# Reading the interface between a minibinder and a Uma2 family endonuclease

The surface this binder covers on its target, a Uma2 family endonuclease from Phreatobacter, is built from helix, strands and loops, with hydrophobic side chains lying alongside charged ones.

Target sequence: MNVMVTQGAEGLPRRAFTVDDAFRMVETGIISPDERLELIEGEFVPMNAKNNHHQRVQNRLTKLLIRLVPDDLDVGIEPTLQLSETTYVEPDFVIYRDTDAKRLGPDRALLVIEVSDSSLGFDLGRKAALMAKAGITDFWVIDAQKLETTVHRDPGVDRYRSVETLTAASLLVPLATELAAVRFKLADLA

The binder has 64 residues in two helices and starts as: MKEKEKKVARLAEELKEAFLAFLTAYKEVSEQEKNGEATEEDRRELERLTSEFDEAAYFYLSAL

Its first helix lies against target Met25, Ile30, Ile31, Glu35, Leu37 and Pro46, while its second meets target residues including Arg14, Phe17, Asp21 and Phe44. All structures and outcomes here are computed predictions, not measurements. Each step is compared with the baseline, the best design up to that point, and every mutation is in the binder.

## p.Leu61Arg

How does p.Leu61Arg change affinity for the target? It is predicted to lower it. Leu61, on the binder's second helix, rests against target Phe17 and Asp21. Arginine forms a salt bridge with Asp21 and hydrogen bonds to the backbone of target Arg15 and Ala16, but it leaves Phe17 and brings its positive charge close to Arg15. Those costs seem to outweigh the new bonds, and the baseline stands.

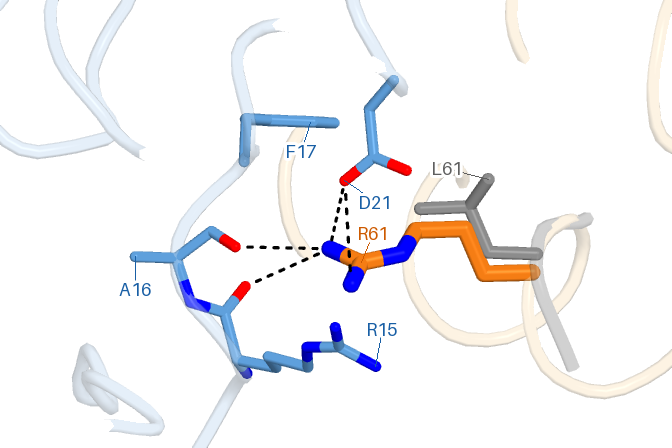
The p.Leu61Arg site, with the old side chain gray, the new one orange, and target Arg15, Ala16, Phe17 and Asp21 blue. Only one of the repeated predictions is pictured each time, with dashes for its possible hydrogen bonds; the discussion ignores those that don't recur across predictions.

## p.Leu61Phe

Does p.Leu61Phe hurt binding? No, it is predicted to help greatly. Phenylalanine keeps leucine's contacts with target Phe17 and Asp21 and also reaches target Arg15 and Met25. A broad, uncharged ring probably fills this partly hydrophobic patch more completely. Phe61 joins the baseline.

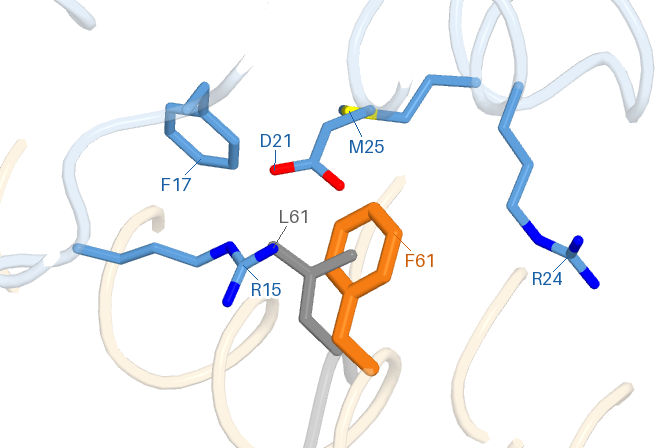
The p.Leu61Phe site with target Arg15, Phe17, Asp21, Arg24 and Met25.

## p.Tyr60Ile

If we swap in p.Tyr60Ile, does the binder hold onto the target any differently? Yes, its predicted hold is far weaker. Tyr60, on the binder's second helix, leans on target Ile30, which the shorter isoleucine only grazes. Hydrophobic character alone appears insufficient without the ring's reach, and Tyr60 stays.

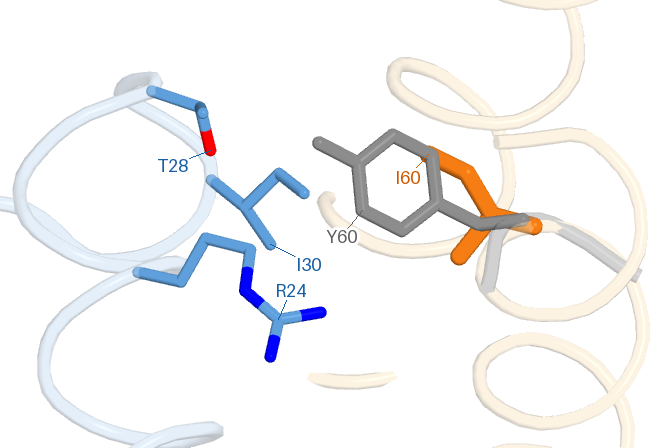
The p.Tyr60Ile site with target Arg24, Thr28 and Ile30.

## p.Phe53Trp

What does p.Phe53Trp do to affinity? The prediction is a decrease. Either ring at this second-helix position touches target Phe17, Met25 and Phe44, so the contacts do not explain the loss. Tryptophan may be too bulky for a space that phenylalanine already fits. The baseline keeps Phe53.

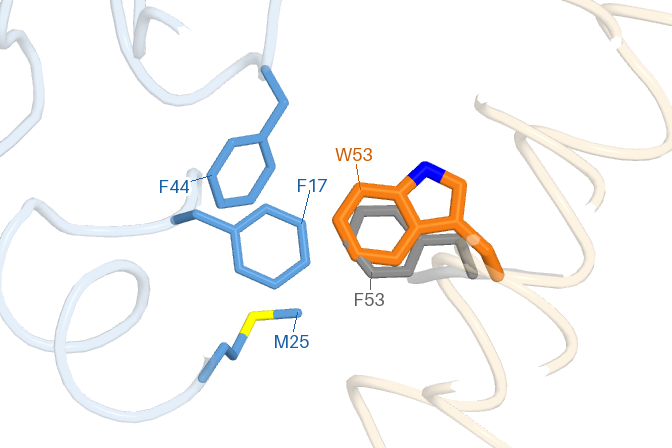
The p.Phe53Trp site with target Phe17, Met25 and Phe44.

## p.Phe61Gln

Does p.Phe61Gln harm binding? Yes, predicted binding suffers badly. Glutamine hydrogen-bonds to target Arg15 and Asp21 but gives up the ring's contacts with target Phe17 and Met25, and binder Leu64 parts from target Arg24. As with arginine, polar bonds seem a poor exchange for hydrophobic contact here. Phe61 stays.

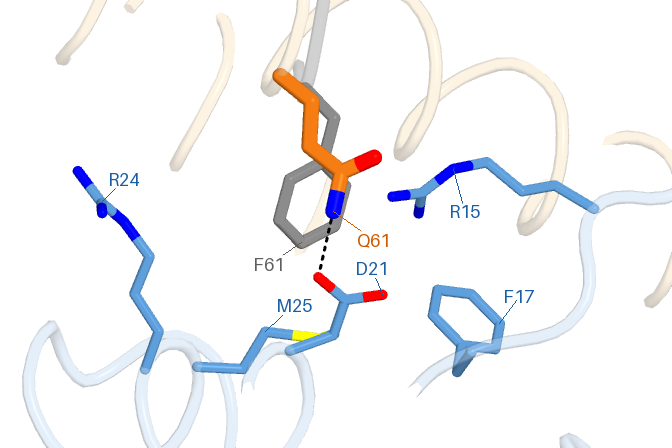
The p.Phe61Gln site with target Arg15, Phe17, Asp21, Arg24 and Met25.

## p.Lys34Tyr + p.Phe61Asp

With p.Lys34Tyr + p.Phe61Asp, does the binder grip any differently? Yes, it is expected to lose much of its hold. In the baseline, Lys34 on the binder's first helix touches target Leu120, and Phe61 covers the patch around target Phe17. The variant cannot be placed reliably on the target, so its contacts are unknown. Trading the ring for a negative charge near target Asp21 is a plausible cause, though the mutations are not separated. Neither is kept.

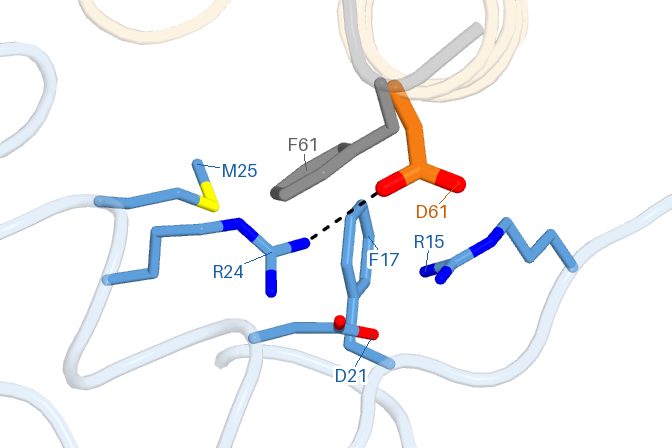
The p.Phe61Asp site with target Arg15, Phe17, Asp21, Arg24 and Met25.

## p.Phe22Trp + p.Ala57Gly

How does p.Phe22Trp + p.Ala57Gly change affinity? It is predicted to raise it. On the binder's first helix, Phe22 only brushes target Phe44, whereas tryptophan settles against both Phe44 and Pro46. On the second, Ala57 rests on target Phe17, while glycine just skims Phe17 and Arg15. Binder Phe19 also trades target Phe44 for Glu35, and binder Lys27 loses touch with target Pro46.

The larger ring may fill a gap, and glycine may give its neighbours room, but neither mutation can be credited alone. Both enter the baseline.

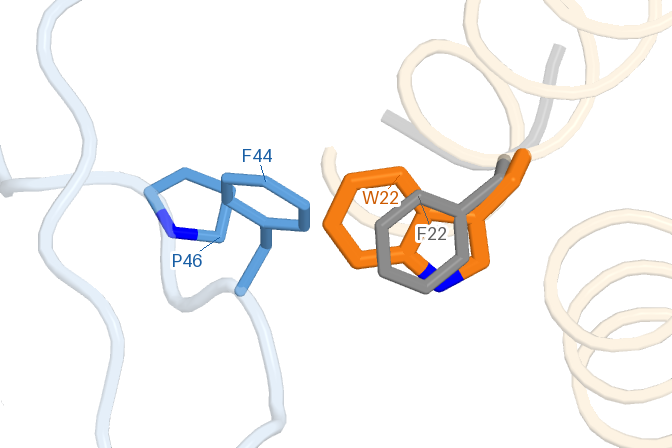
The p.Phe22Trp site with target Phe44 and Pro46.

## p.Asp54His

Does p.Asp54His weaken binding? No, modelled binding improves. Asp54, on the binder's second helix, forms a salt bridge with target Arg14. Histidine instead nestles against target Arg14, Phe17 and Glu43 and hydrogen-bonds to the backbone of target Arg15. Meanwhile, binder Glu47 takes up a salt bridge with Arg14 and meets target Ala9, bonding to its backbone. The gain plausibly comes from wider contact while Arg14 still has an acidic partner. His54 is carried forward.

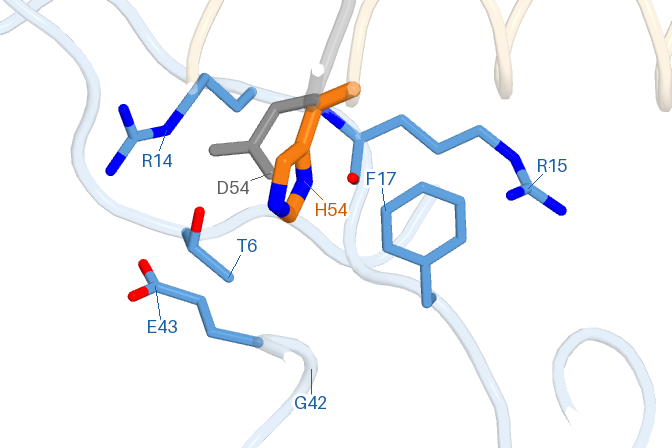
The p.Asp54His site with target residues including Arg14, Arg15, Phe17 and Glu43.

## p.Ala9Ile + p.Lys27Arg

If we swap in p.Ala9Ile + p.Lys27Arg, does the binder hold on any differently? Not really; the predicted hold is about the same. Both positions lie on the binder's first helix. Position 9 has no lasting contact with the target in either form, and arginine at 27 repeats lysine's salt bridge with target Glu35. Neither mutation is adopted.

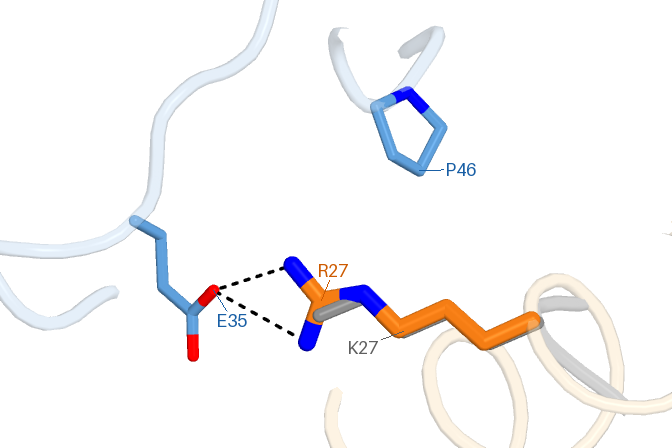
The p.Lys27Arg site with target Glu35 and Pro46.

## p.Glu47Val + p.Ser51Leu

How does p.Glu47Val + p.Ser51Leu affect affinity? It is expected to leave it about unchanged. The binder's second helix loses Glu47's bonds to target Ala9 and Arg14, along with Ser51's hydrogen bond to Arg14. In return, valine touches target Glu10, and leucine lies against target Leu12 and Arg14. The new packing may offset the lost bonds, or those bonds may contribute little. The baseline keeps Glu47 and Ser51.

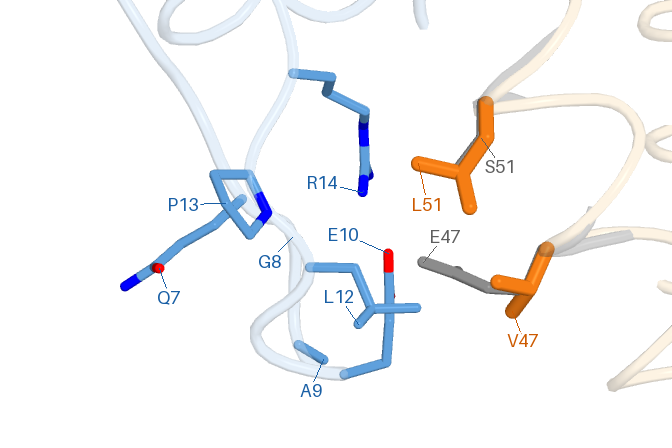
The p.Glu47Val + p.Ser51Leu sites with target residues including Ala9, Glu10, Leu12 and Arg14.

## p.Leu64Ile

Does p.Leu64Ile hurt binding? No, predicted binding is essentially unchanged. The binder's last residue sits just beyond its second helix, against target Arg24. Isoleucine, similar in size and hydrophobicity, makes the same contact, so the different branching seems unimportant. Leu64 remains.

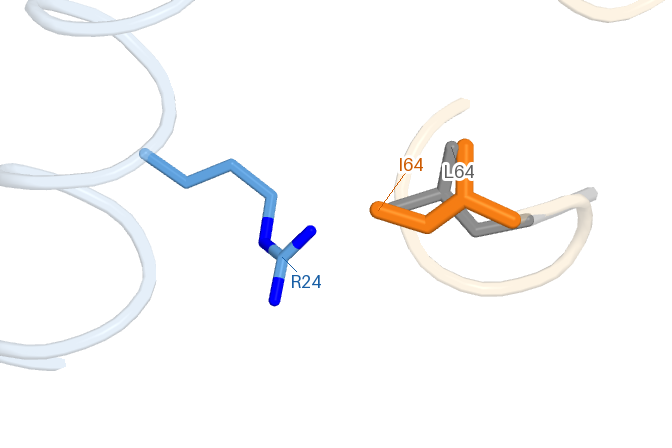
The p.Leu64Ile site with target Arg24.

## p.Glu13Gln

With p.Glu13Gln in place, is the binder's hold any different? Not appreciably, according to the prediction. Neither side chain at this first-helix position engages the target consistently, which probably explains why removing the charge matters so little. Glu13 is retained.

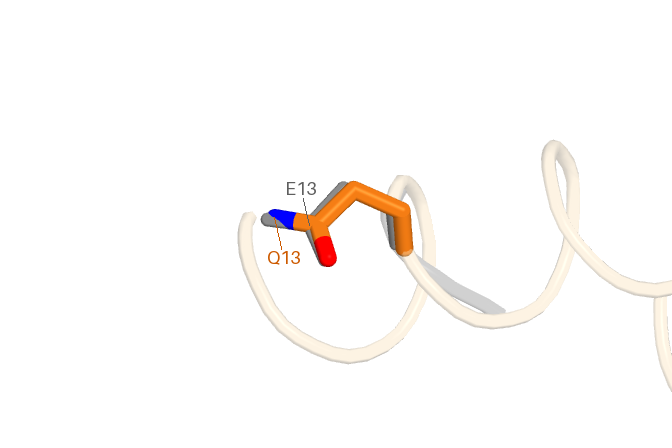
The p.Glu13Gln site, with no target residue near enough to be drawn.

## p.Leu64Glu

How does p.Leu64Glu change affinity? Computed affinity stays about level. Glutamate preserves leucine's contact with target Arg24 and adds a salt bridge to it. At a chain end, mobility and competition from water may leave such a pairing with little net value. The mutation is not carried forward.

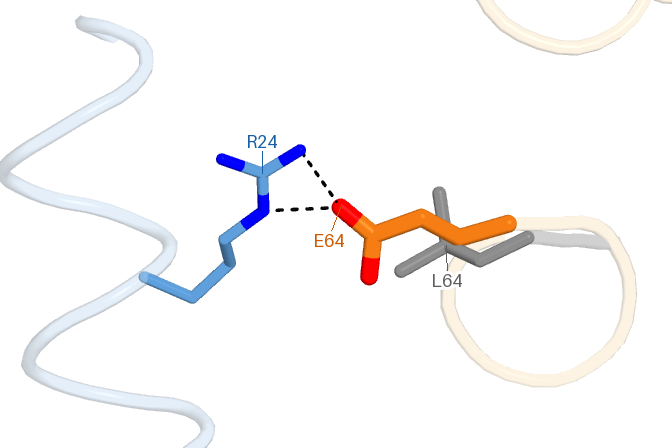
The p.Leu64Glu site with target Arg24.

## p.Lys27Arg + p.Arg44Gln

Does p.Lys27Arg + p.Arg44Gln impair binding? No, modelled binding is much as before. Arginine at binder position 27 again maintains the salt bridge with target Glu35, suggesting that either positive side chain serves. Position 44, on the binder's second helix, has no regular partner on the target before or after. The baseline stands.

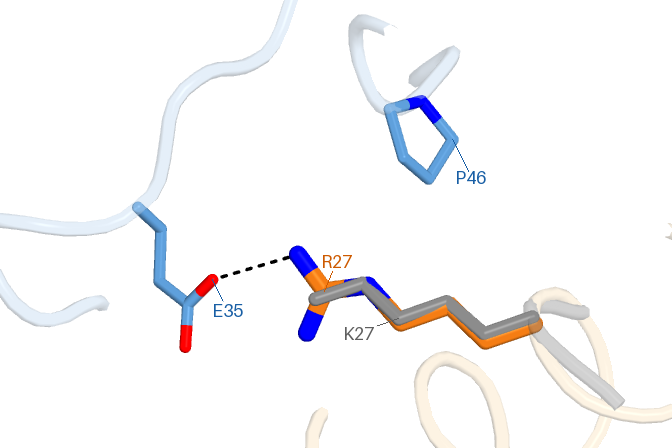
The p.Lys27Arg site beside target Glu35 and Pro46.

## p.Phe19Tyr

If we swap in p.Phe19Tyr, does the binder grip any differently? Not really; its expected grip is similar. Phe19, on the binder's first helix, contacts target Ile31, Glu35 and Leu37, and tyrosine keeps Ile31 and Leu37. Nearby, binder Lys16 gains a hydrogen bond to the backbone of target Gly29, while binder Ala12 leaves target Ile30. These small shifts may cancel out. Phe19 stays.

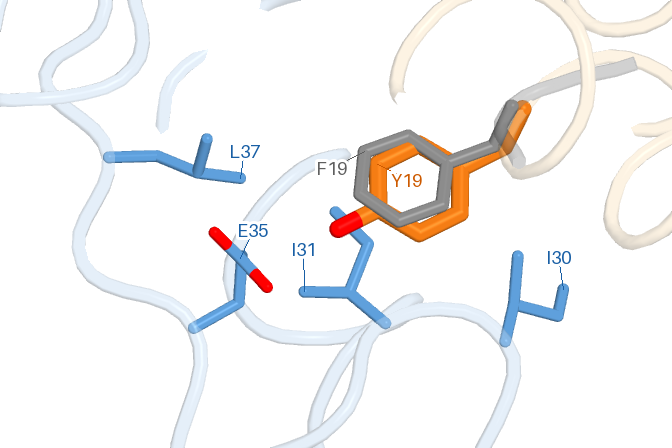
The p.Phe19Tyr site with target Ile30, Ile31, Glu35 and Leu37.

## p.Ser51Asp

What does p.Ser51Asp do to affinity? It is predicted to make little difference. Aspartate replaces serine's hydrogen bond to target Arg14 with a salt bridge and also bonds to the backbone of target Ala9. Binder Glu47 already engages both residues in the baseline, so another acid may be redundant. Ser51 is kept.

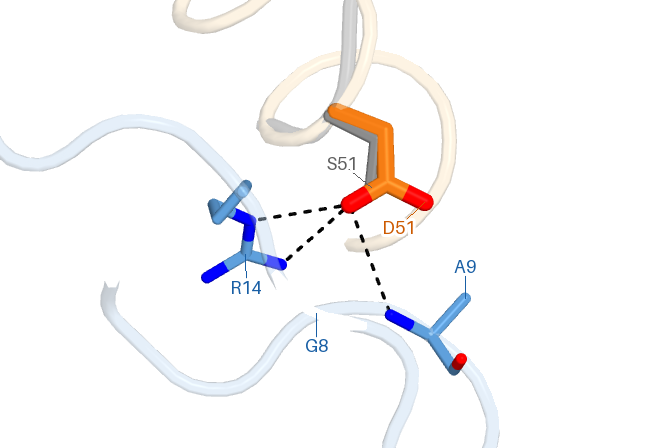
The p.Ser51Asp site with target Gly8, Ala9 and Arg14.

## p.Leu20Gln + p.Ser51Asn

Does p.Leu20Gln + p.Ser51Asn hurt binding? No, predicted binding hardly moves. Position 20, on the binder's first helix, makes no persistent target contact as leucine or glutamine. Asparagine at 51 preserves serine's hydrogen bond to target Arg14, so the target probably meets much the same chemistry. Neither mutation is adopted.

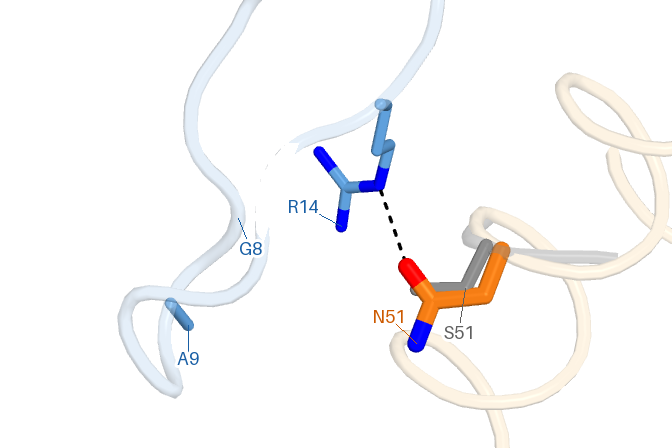
The p.Ser51Asn site with target Gly8, Ala9 and Arg14.

## What this target wants from a binder

The best design of the series carries p.Phe22Trp + p.Asp54His + p.Ala57Gly + p.Leu61Phe and is predicted to bind far better than the starting design, with a confidently modelled interface.

Its sequence is: MKEKEKKVARLAEELKEAFLAWLTAYKEVSEQEKNGEATEEDRRELERLTSEFHEAGYFYFSAL

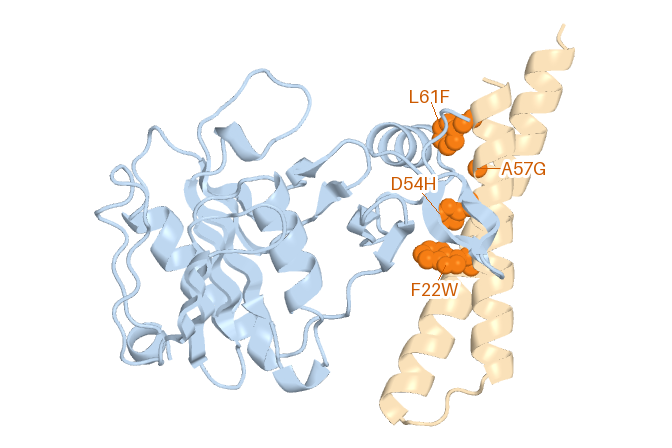
The whole final complex, with the target pale blue, the binder pale orange and the side chains that differ from the start as orange spheres.

The predictions favor aromatic side chains over the hydrophobic surface formed by target Phe17, Met25, Ile30 and Phe44. At binder position 61, phenylalanine does much better than leucine, while every variant with a polar or charged residue there falls behind its baseline. Position 60 favors tyrosine, which reaches target Ile30, over the shorter isoleucine. Larger is not always better, since position 53 prefers phenylalanine to tryptophan.

Around that core, the predictions favor histidine over aspartate at binder position 54, where it combines packing with a bond to the target's backbone. They also favor binder Trp22, against target Phe44 and Pro46, together with binder Gly57, although the evidence supports these only as a pair.

Other binder positions are more permissive. Position 19 accepts phenylalanine or tyrosine, and position 27 accepts lysine or arginine opposite target Glu35. The mutations tried at 47, 51 and 64, and at the noncontacting positions 9, 13, 20 and 44, leave predicted binding about the same, even when they add a salt bridge. Above all, the predictions argue against giving up a well-fitted ring in exchange for polar bonds, even where charged target residues lie within reach.